Student: The binder covers a mostly helical surface, plus a short stretch of loop, on adenylyl cyclase-associated protein 1-like isoform X1 from Actiniaria.

The target sequence is: MASASVQGYDEVLKGQFAVYKKISEQIGGDVKEQSDLVKQALDAERAFLVTAAGRAKPSQDELTKMLEETSKKMNAVEEFRNKNRGSKQFNHLSSVSEGIGALGWVVAPMKPDAFVKEKINAAEFYTNRVLKDFKDQDAKHADWVKAFLGALKELEAYTKKHHSAALTWGK

The starting minibinder, 69 residues long, is: SDAELERAVEEAVRHLRIALRAYRRAKSDGGSSPAEVERLRRRLRRLMFIYKWGFSPDTFREILRRVEQ

The two are predicted to dock like this:
Amino acid sequence: MASASVQGYDEVLKGQFAVYKKISEQIGGDVKEQSDLVKQALDAERAFLVTAAGRAKPSQDELTKMLEETSKKMNAVEEFRNKNRGSKQFNHLSSVSEGIGALGWVVAPMKPDAFVKEKINAAEFYTNRVLKDFKDQDAKHADWVKAFLGALKELEAYTKKHHSAALTWGK
Amino acid sequence: SDAELERAVEEAVRHLRIALRAYRRAKSDGGSSPAEVERLRRRLRRLMFIYKWGFSPDTFREILRRVEQ
Repeated sequence: MASASVQGYDEVLKGQFAVYKKISEQIGGDVKEQSDLVKQALDAERAFLVTAAGRAKPSQDELTKMLEETSKKMNAVEEFRNKNRGSKQFNHLSSVSEGIGALGWVVAPMKPDAFVKEKINAAEFYTNRVLKDFKDQDAKHADWVKAFLGALKELEAYTKKHHSAALTWGK
Repeated sequence: SDAELERAVEEAVRHLRIALRAYRRAKSDGGSSPAEVERLRRRLRRLMFIYKWGFSPDTFREILRRVEQ
């Protein structure tokens, strides 16, 4: 049985992130491919949170080693956007690249929920463009925006509930 | 607070600067093994990743600007 903080993170993954992933697959193309990279980043952070729930706060050097996989997967999300500047879905890719930075709450020098909220605001710059660009197309792009921002809002609520001052270590 | 953020920025600059200088010295010094050079490169890279994702983009750019001064 996972710790309460890990169970809470799993509820975030099963919620609007799962909806985001499914709609990304329906949209297809670069949006679908980037969503696979997002899943990898979310899974890497889960592995980190499992370890964090069972131990005391480490030294900074040890912390950087523990977060190596999460950081690599987050960078892959951003690099995919950077490689696809000509994509018709570039604003989707950019909103996700900004929003994935919310996973940095684990090391941010501020309250985790406030950090996640700032990343939601950064993502909204690009989701507003998605809504404008795809206004006259089917509803799945608007539904995609709702799911992605909703997922980040669920992450914000999770951090407020389980990590209100900072990442909570197991000891 | 703004004071707590500035302290965090100053510490990030200090840690990155130390790591960058250690890597540069080892890379240019014929006495350092390839394994030691690689260890220092990975440490620098991990620190860069941590600070890139733990600060806002503007703050991280300012950290990098200060590191190179």

Tutor: All structures and binding outcomes here are computed, not measured. Each trial makes substitutions in the binder and is compared with the parent sequence, the best design so far.

Student: F55Q replaces a loop phenylalanine resting on the target's Pro109. Is predicted binding tighter or looser?

Tutor: Looser. Glutamine only grazes the target's Pro109, Phe115 and Lys119. A flexible polar side chain probably covers proline less well than an aromatic ring does.

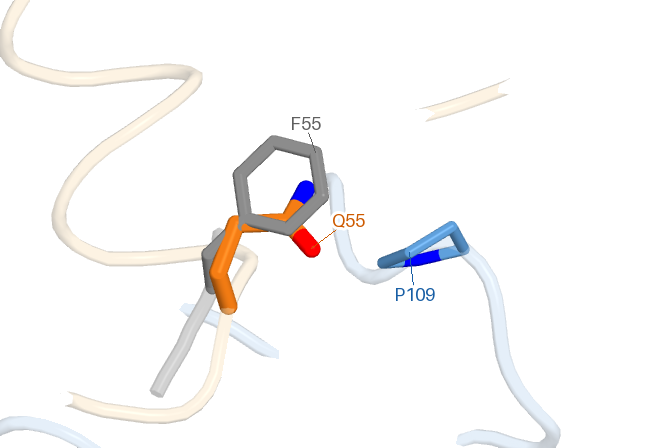
F55Q beside the target's Pro109, with the old side chain gray, the new one orange and target residues blue. These views use one predicted model apiece and draw its polar contacts as dashes; the text follows the consensus of the predictions, so the two can differ.

Student: The binder's Trp53, in helix 2, lies against the target's Met74, Asn75, Glu78, Ile100 and Gly101, and hydrogen-bonds to Asn75. Is W53N bad news for binding?

Tutor: Yes, very bad news in the prediction. No reliable pose emerges. Asparagine is probably too small to span that patch.

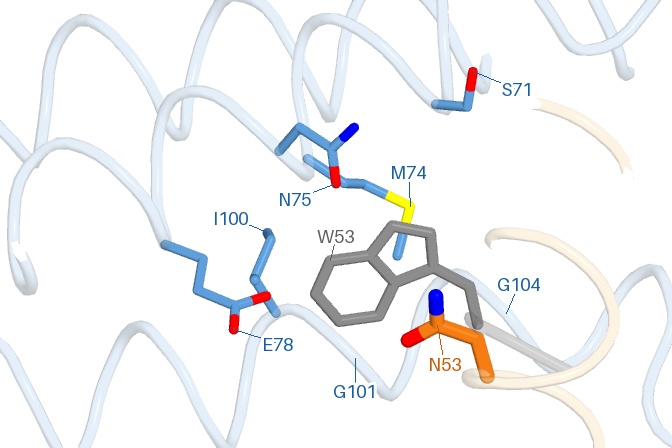
W53N among the target's Met74, Asn75, Glu78 and Ile100.

Student: R46S + I50K + K52R alters helix 2. Arg46 touches the target's Thr64, Lys65 and Glu68, and Ile50 its Thr64, Leu67 and Val107. Lys52 hydrogen-bonds to its Asn75 and forms a salt bridge with its Glu78. Is affinity left intact?

Tutor: No, predicted affinity drops sharply, and the binder's placement is uncertain. Putting lysine's charge against nonpolar residues is a plausible cause, but no substitution is isolated.

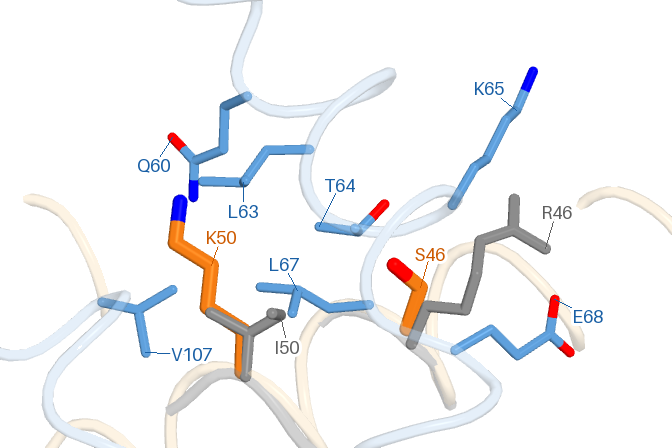
R46S + I50K, laid onto the parent sequence's pose, near the target's Thr64, Lys65, Leu67, Glu68 and Val107.

Student: The binder's Arg46 sits near a like charge, the target's Lys65. Does R46Y bring stronger binding than the parent sequence has?

Tutor: No, modelled binding weakens, with no dependable pose. Arginine's contacts along the target helix may outweigh any repulsion.

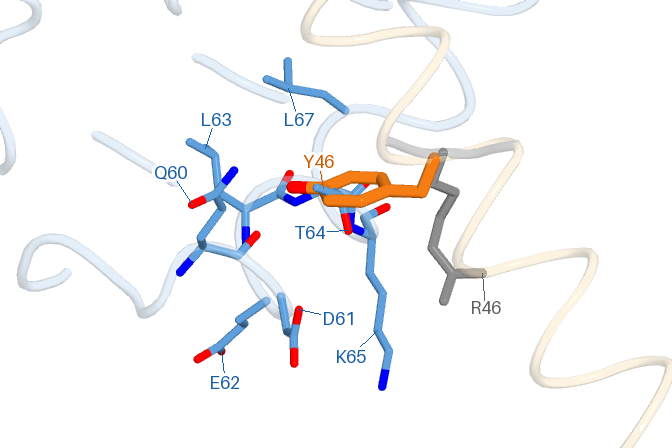
R46Y, laid onto the parent sequence's pose, near the target's Asp61, Thr64 and Lys65.

Student: I50L + Y51R + F55Y changes the residues on the target's Leu67 and Pro109, along with helix 2's Tyr51, which hydrogen-bonds to the target's Gln60. Is it true that binding would be unaffected?

Tutor: No, binding is expected to drop. With three simultaneous substitutions and no trustworthy pose, the cause remains open.

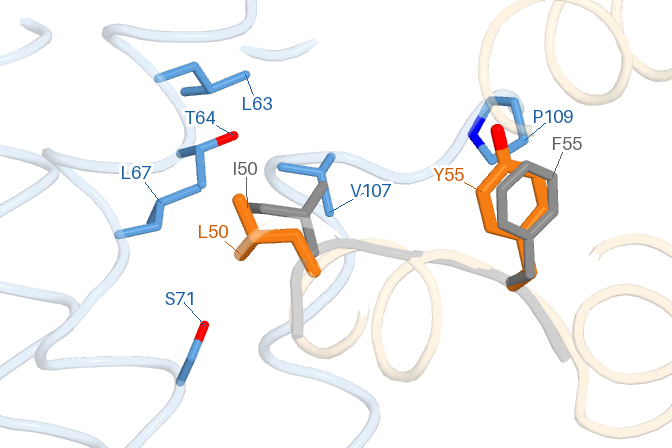
I50L + F55Y with the target's Thr64, Leu67, Val107 and Pro109.

Student: F55V puts valine in place of the ring on the target's Pro109. Tighter or looser?

Tutor: Looser, as modelled. Valine loses Pro109 and merely brushes the target's Phe115 and Lys119, so being nonpolar is apparently not enough.

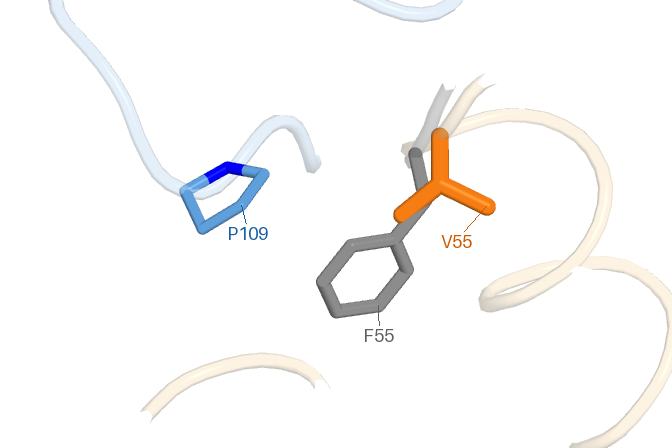
F55V beside the target's Pro109.

Student: W53H swaps in another aromatic ring by the target's Met74 and Ile100. Is that bad news?

Tutor: Yes, predicted binding is far weaker, and the pose is unresolved. The smaller, more polar ring probably cannot replace tryptophan's broad surface.

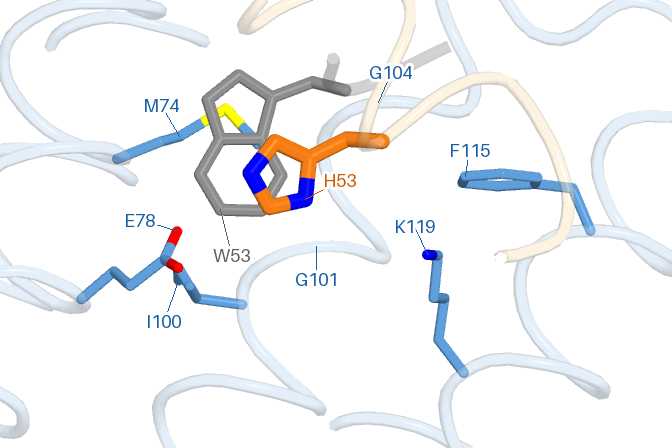
W53H among the target's Met74, Glu78, Ile100 and Gly101.

Student: Consider A8L + R43P + G54L. Ala8, in helix 1, touches the target's Pro109. In helix 2, Arg43 forms a salt bridge with the target's Asp61, and Gly54 skims its Gly104, Val107, Ala108, Pro109 and Phe115. Does affinity survive intact?

Tutor: No, computed affinity falls steeply, without a convincing pose. Proline could disrupt the helix and cannot form the salt bridge, while either leucine could crowd the target. Their effects cannot be separated.

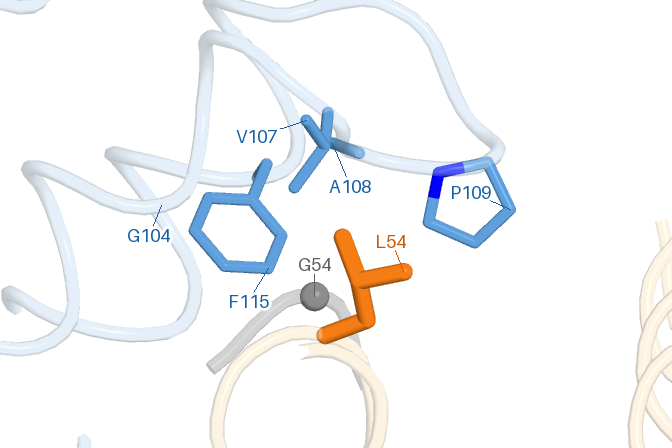
G54L facing the target's Gly104, Val107, Ala108, Pro109 and Phe115.

Student: Does W53G, removing the side chain that meets the target's Met74 and Ile100, strengthen binding?

Tutor: No, predicted binding weakens greatly, again with no settled pose. Like asparagine and histidine, glycine suggests that this site needs tryptophan's bulk.

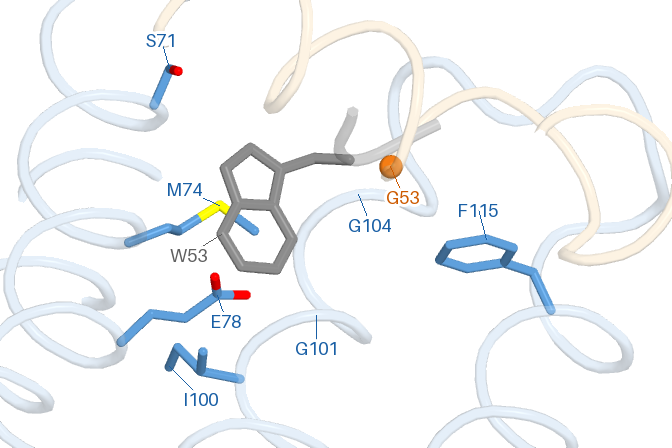
W53G among the target's Met74, Glu78, Ile100 and Gly101.

Student: G54A adds a methyl group where glycine hardly reaches the target around Val107. Would binding be unaffected?

Tutor: No, it is predicted to rise, and G54A enters the parent sequence. Alanine settles against Val107, probably filling a small gap and steadying the helix. Elsewhere, the binder's Arg42 now approaches the target's like-charged Lys72.

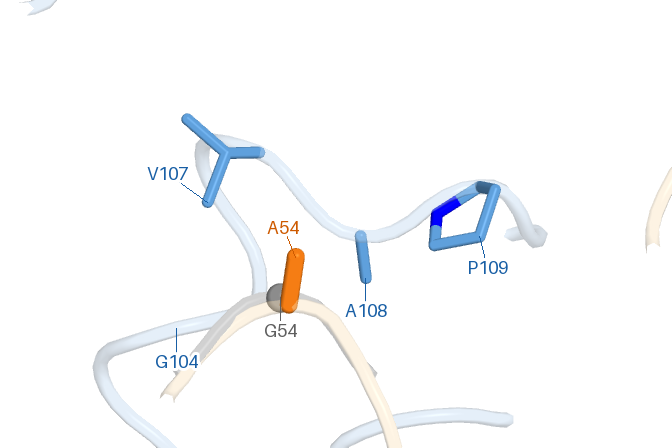
G54A facing the target's Gly104, Val107, Ala108 and Pro109.

Student: That Arg42, in helix 2, also forms a salt bridge with the target's Glu68. Tighter or looser after R42V?

Tutor: Neither, really, in the prediction, so arginine stays. Valine scarcely reaches Glu68. Losing an attraction and a repulsion together may cancel out.

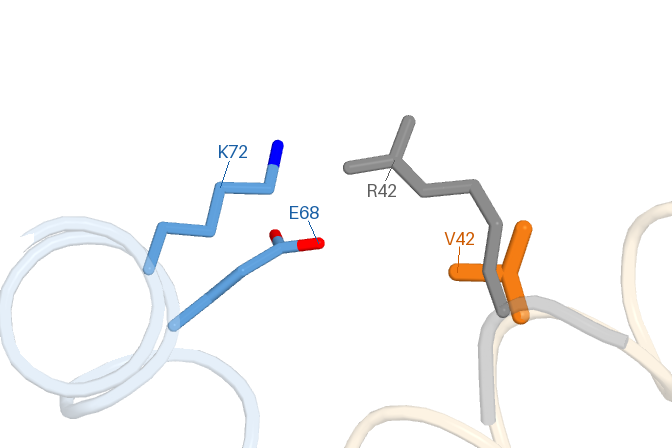
R42V near the target's Glu68 and Lys72.

Student: Is F55I, at the loop contact with the target's Pro109, bad news?

Tutor: Yes, computed binding is much weaker, with no clear placement. Branched isoleucine, like valine, seems a poor stand-in for a flat ring.

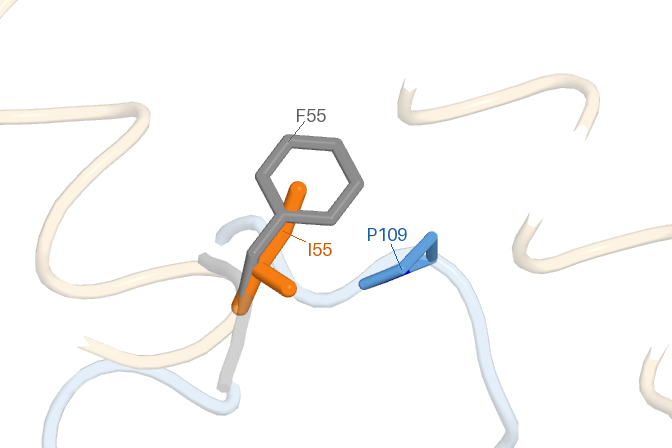
F55I beside the target's Pro109.

Student: The binder's Phe49, in helix 2, leans on the target's Ser71 and Asn75. Does F49K leave affinity intact?

Tutor: No, predicted affinity drops a long way. Lysine only brushes Ser71. The binder's Trp53 gains contacts, but its Ala8 leaves the target's Pro109 and its Arg42 loses the salt bridge. A positive charge may be unwelcome near the target's Lys72.

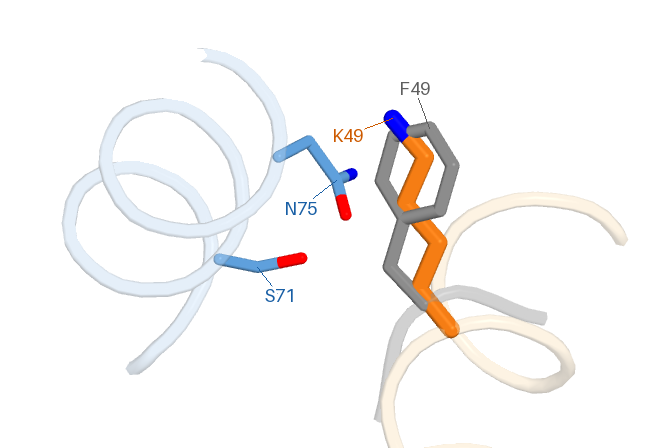
F49K beside the target's Ser71 and Asn75.

Student: Y51L replaces the tyrosine hydrogen-bonded to the target's Gln60. Does stronger binding result?

Tutor: No, modelled binding is far weaker, and the pose is in doubt. Leucine's side chain cannot make that hydrogen bond, which may explain part of the loss.

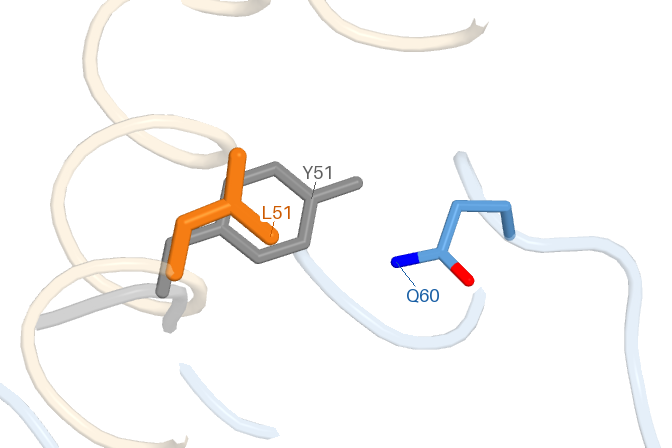
Y51L beside the target's Gln60.

Student: The binder's Leu47, in helix 2, touches the target's Thr64. Is it true that L47H would make no difference?

Tutor: No, predicted binding rises greatly, and L47H is carried forward. Histidine keeps Thr64, reaches the target's Gln60 and hydrogen-bonds to its Asp61, so it probably suits this polar patch better. The binder's Ile50 also picks up the target's Leu63, while its Phe49 loses the target's Ser71.

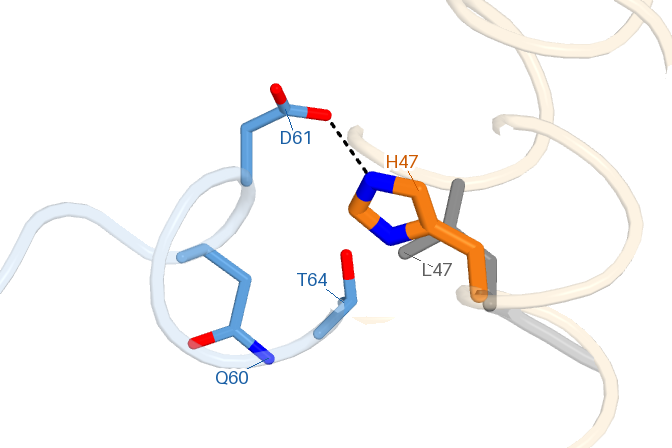
L47H with the target's Gln60, Asp61 and Thr64.

Student: Ile50 now meets the target's Leu63, Thr64, Leu67 and Val107. Tighter or looser after I50V?

Tutor: Neither, by the prediction, and the parent sequence stands. Valine gives up Leu63 but keeps the rest, which apparently suffices.

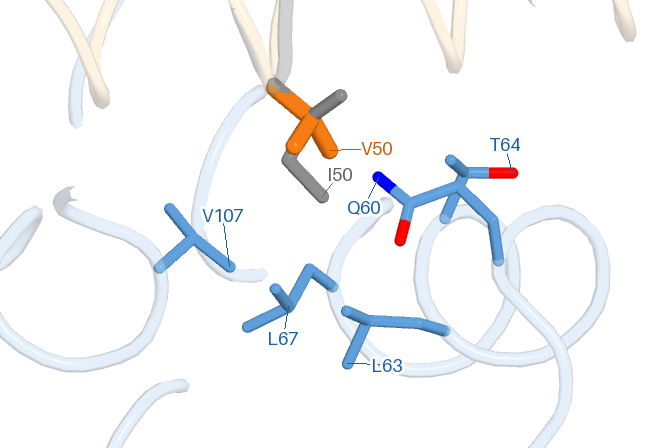
I50V with the target's Leu63, Thr64, Leu67 and Val107.

Student: L40Q + F49D + I50V combines that substitution with two more in helix 2. Leu40 has no lasting target contact, and Phe49 rests on the target's Asn75. Is this bad news?

Tutor: No, it is good news for predicted binding, and all three join the parent sequence. Asp49 touches the target's Ser71 and hydrogen-bonds to Asn75, though the binder's Trp53 loses its packing against Asn75. Gln40 makes no steady contact, and Val50 behaves as before. Aspartate's fit to polar neighbors is a plausible reason, but F49D is not tested alone.

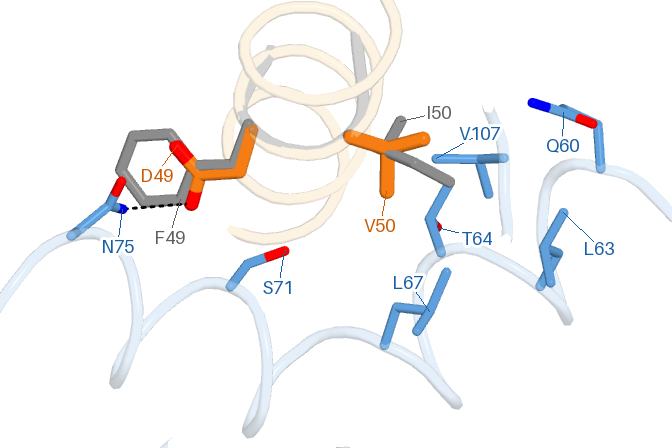
F49D + I50V with the target's Thr64, Leu67, Ser71, Asn75 and Val107.

Student: A54I enlarges the residue on the target's Val107. Does affinity hold?

Tutor: No, computed affinity drops. Isoleucine reaches the target's Gly104, Val107, Ala108 and Pro109, and the binder's Trp53 gains contacts too. But Asp49 loses the target's Ser71 and Asn75, and Val50 loses its Leu67. The extra bulk probably shifts helix 2.

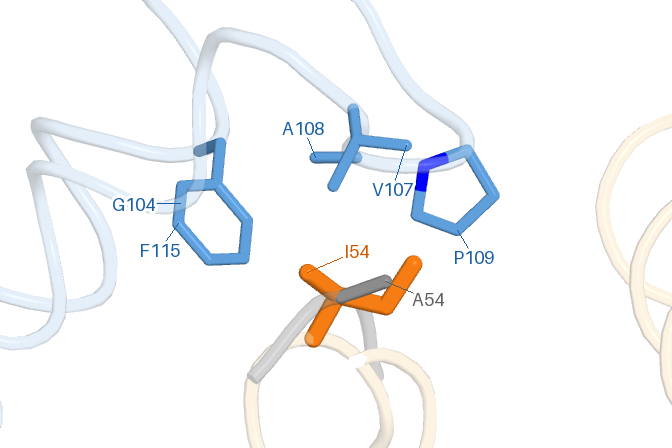
A54I facing the target's Gly104, Val107, Ala108 and Pro109.

Student: The binder's Leu5, in helix 1, just grazes the target's Pro109. Does L5V give stronger binding?

Tutor: No, predicted binding roughly matches the parent sequence, which is kept. Valine's contact is equally faint, so this position probably contributes little.

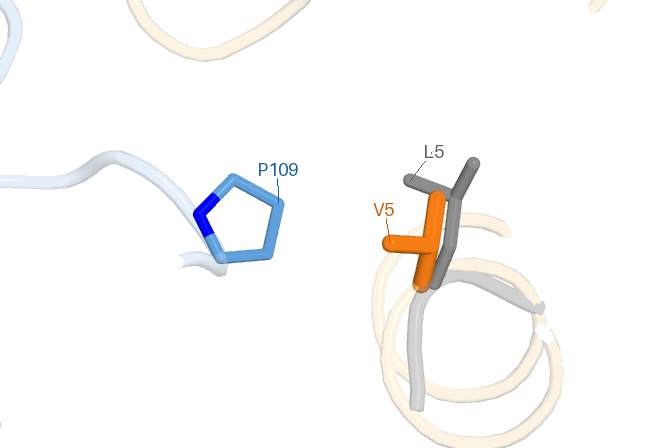
L5V near the target's Pro109.

Student: Which design comes out best overall?

Tutor: The one carrying L40Q + L47H + F49D + I50V + G54A. It is predicted to bind far better than the start, with a confidently modelled interface.

Its sequence is: SDAELERAVEEAVRHLRIALRAYRRAKSDGGSSPAEVERQRRRLRRHMDVYKWAFSPDTFREILRRVEQ

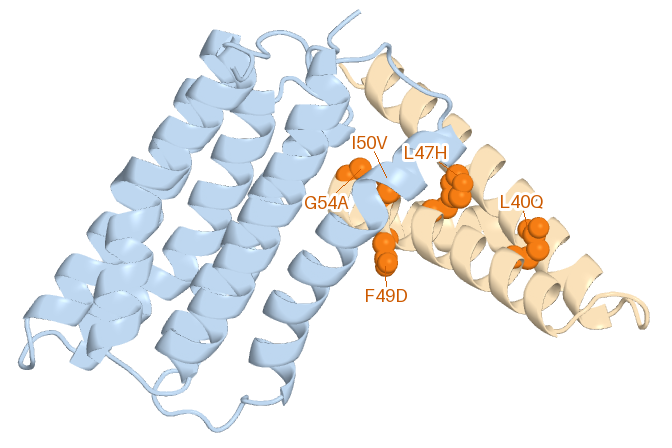
The final complex, with the target pale blue, the binder pale orange and side chains that differ from the start as orange spheres.

Student: What does this target want from a binder?

Tutor: The predictions favor an interface carried by helix 2. Its core is tryptophan at 53 against the target's Met74 and Ile100, isoleucine or valine at 50 on the target's Leu67 and Val107, and a small alanine at 54. In the following loop, phenylalanine at 55 covers the target's Pro109.

Around that core, they favor matched polar groups. The binder's His47, Tyr51 and Arg43 meet the patch formed by the target's Gln60 and Asp61. Its Lys52 meets the target's Asn75 and Glu78, and its Asp49, supported only in combination, also bonds to Asn75. Arginine is preferred over tyrosine at 46, while positions 5 and 42 tolerate valine.

The predictions argue against shrinking Trp53, removing the rings at 51 or 55, adding bulk beyond alanine at 54, or placing lysine at 49 and perhaps 50.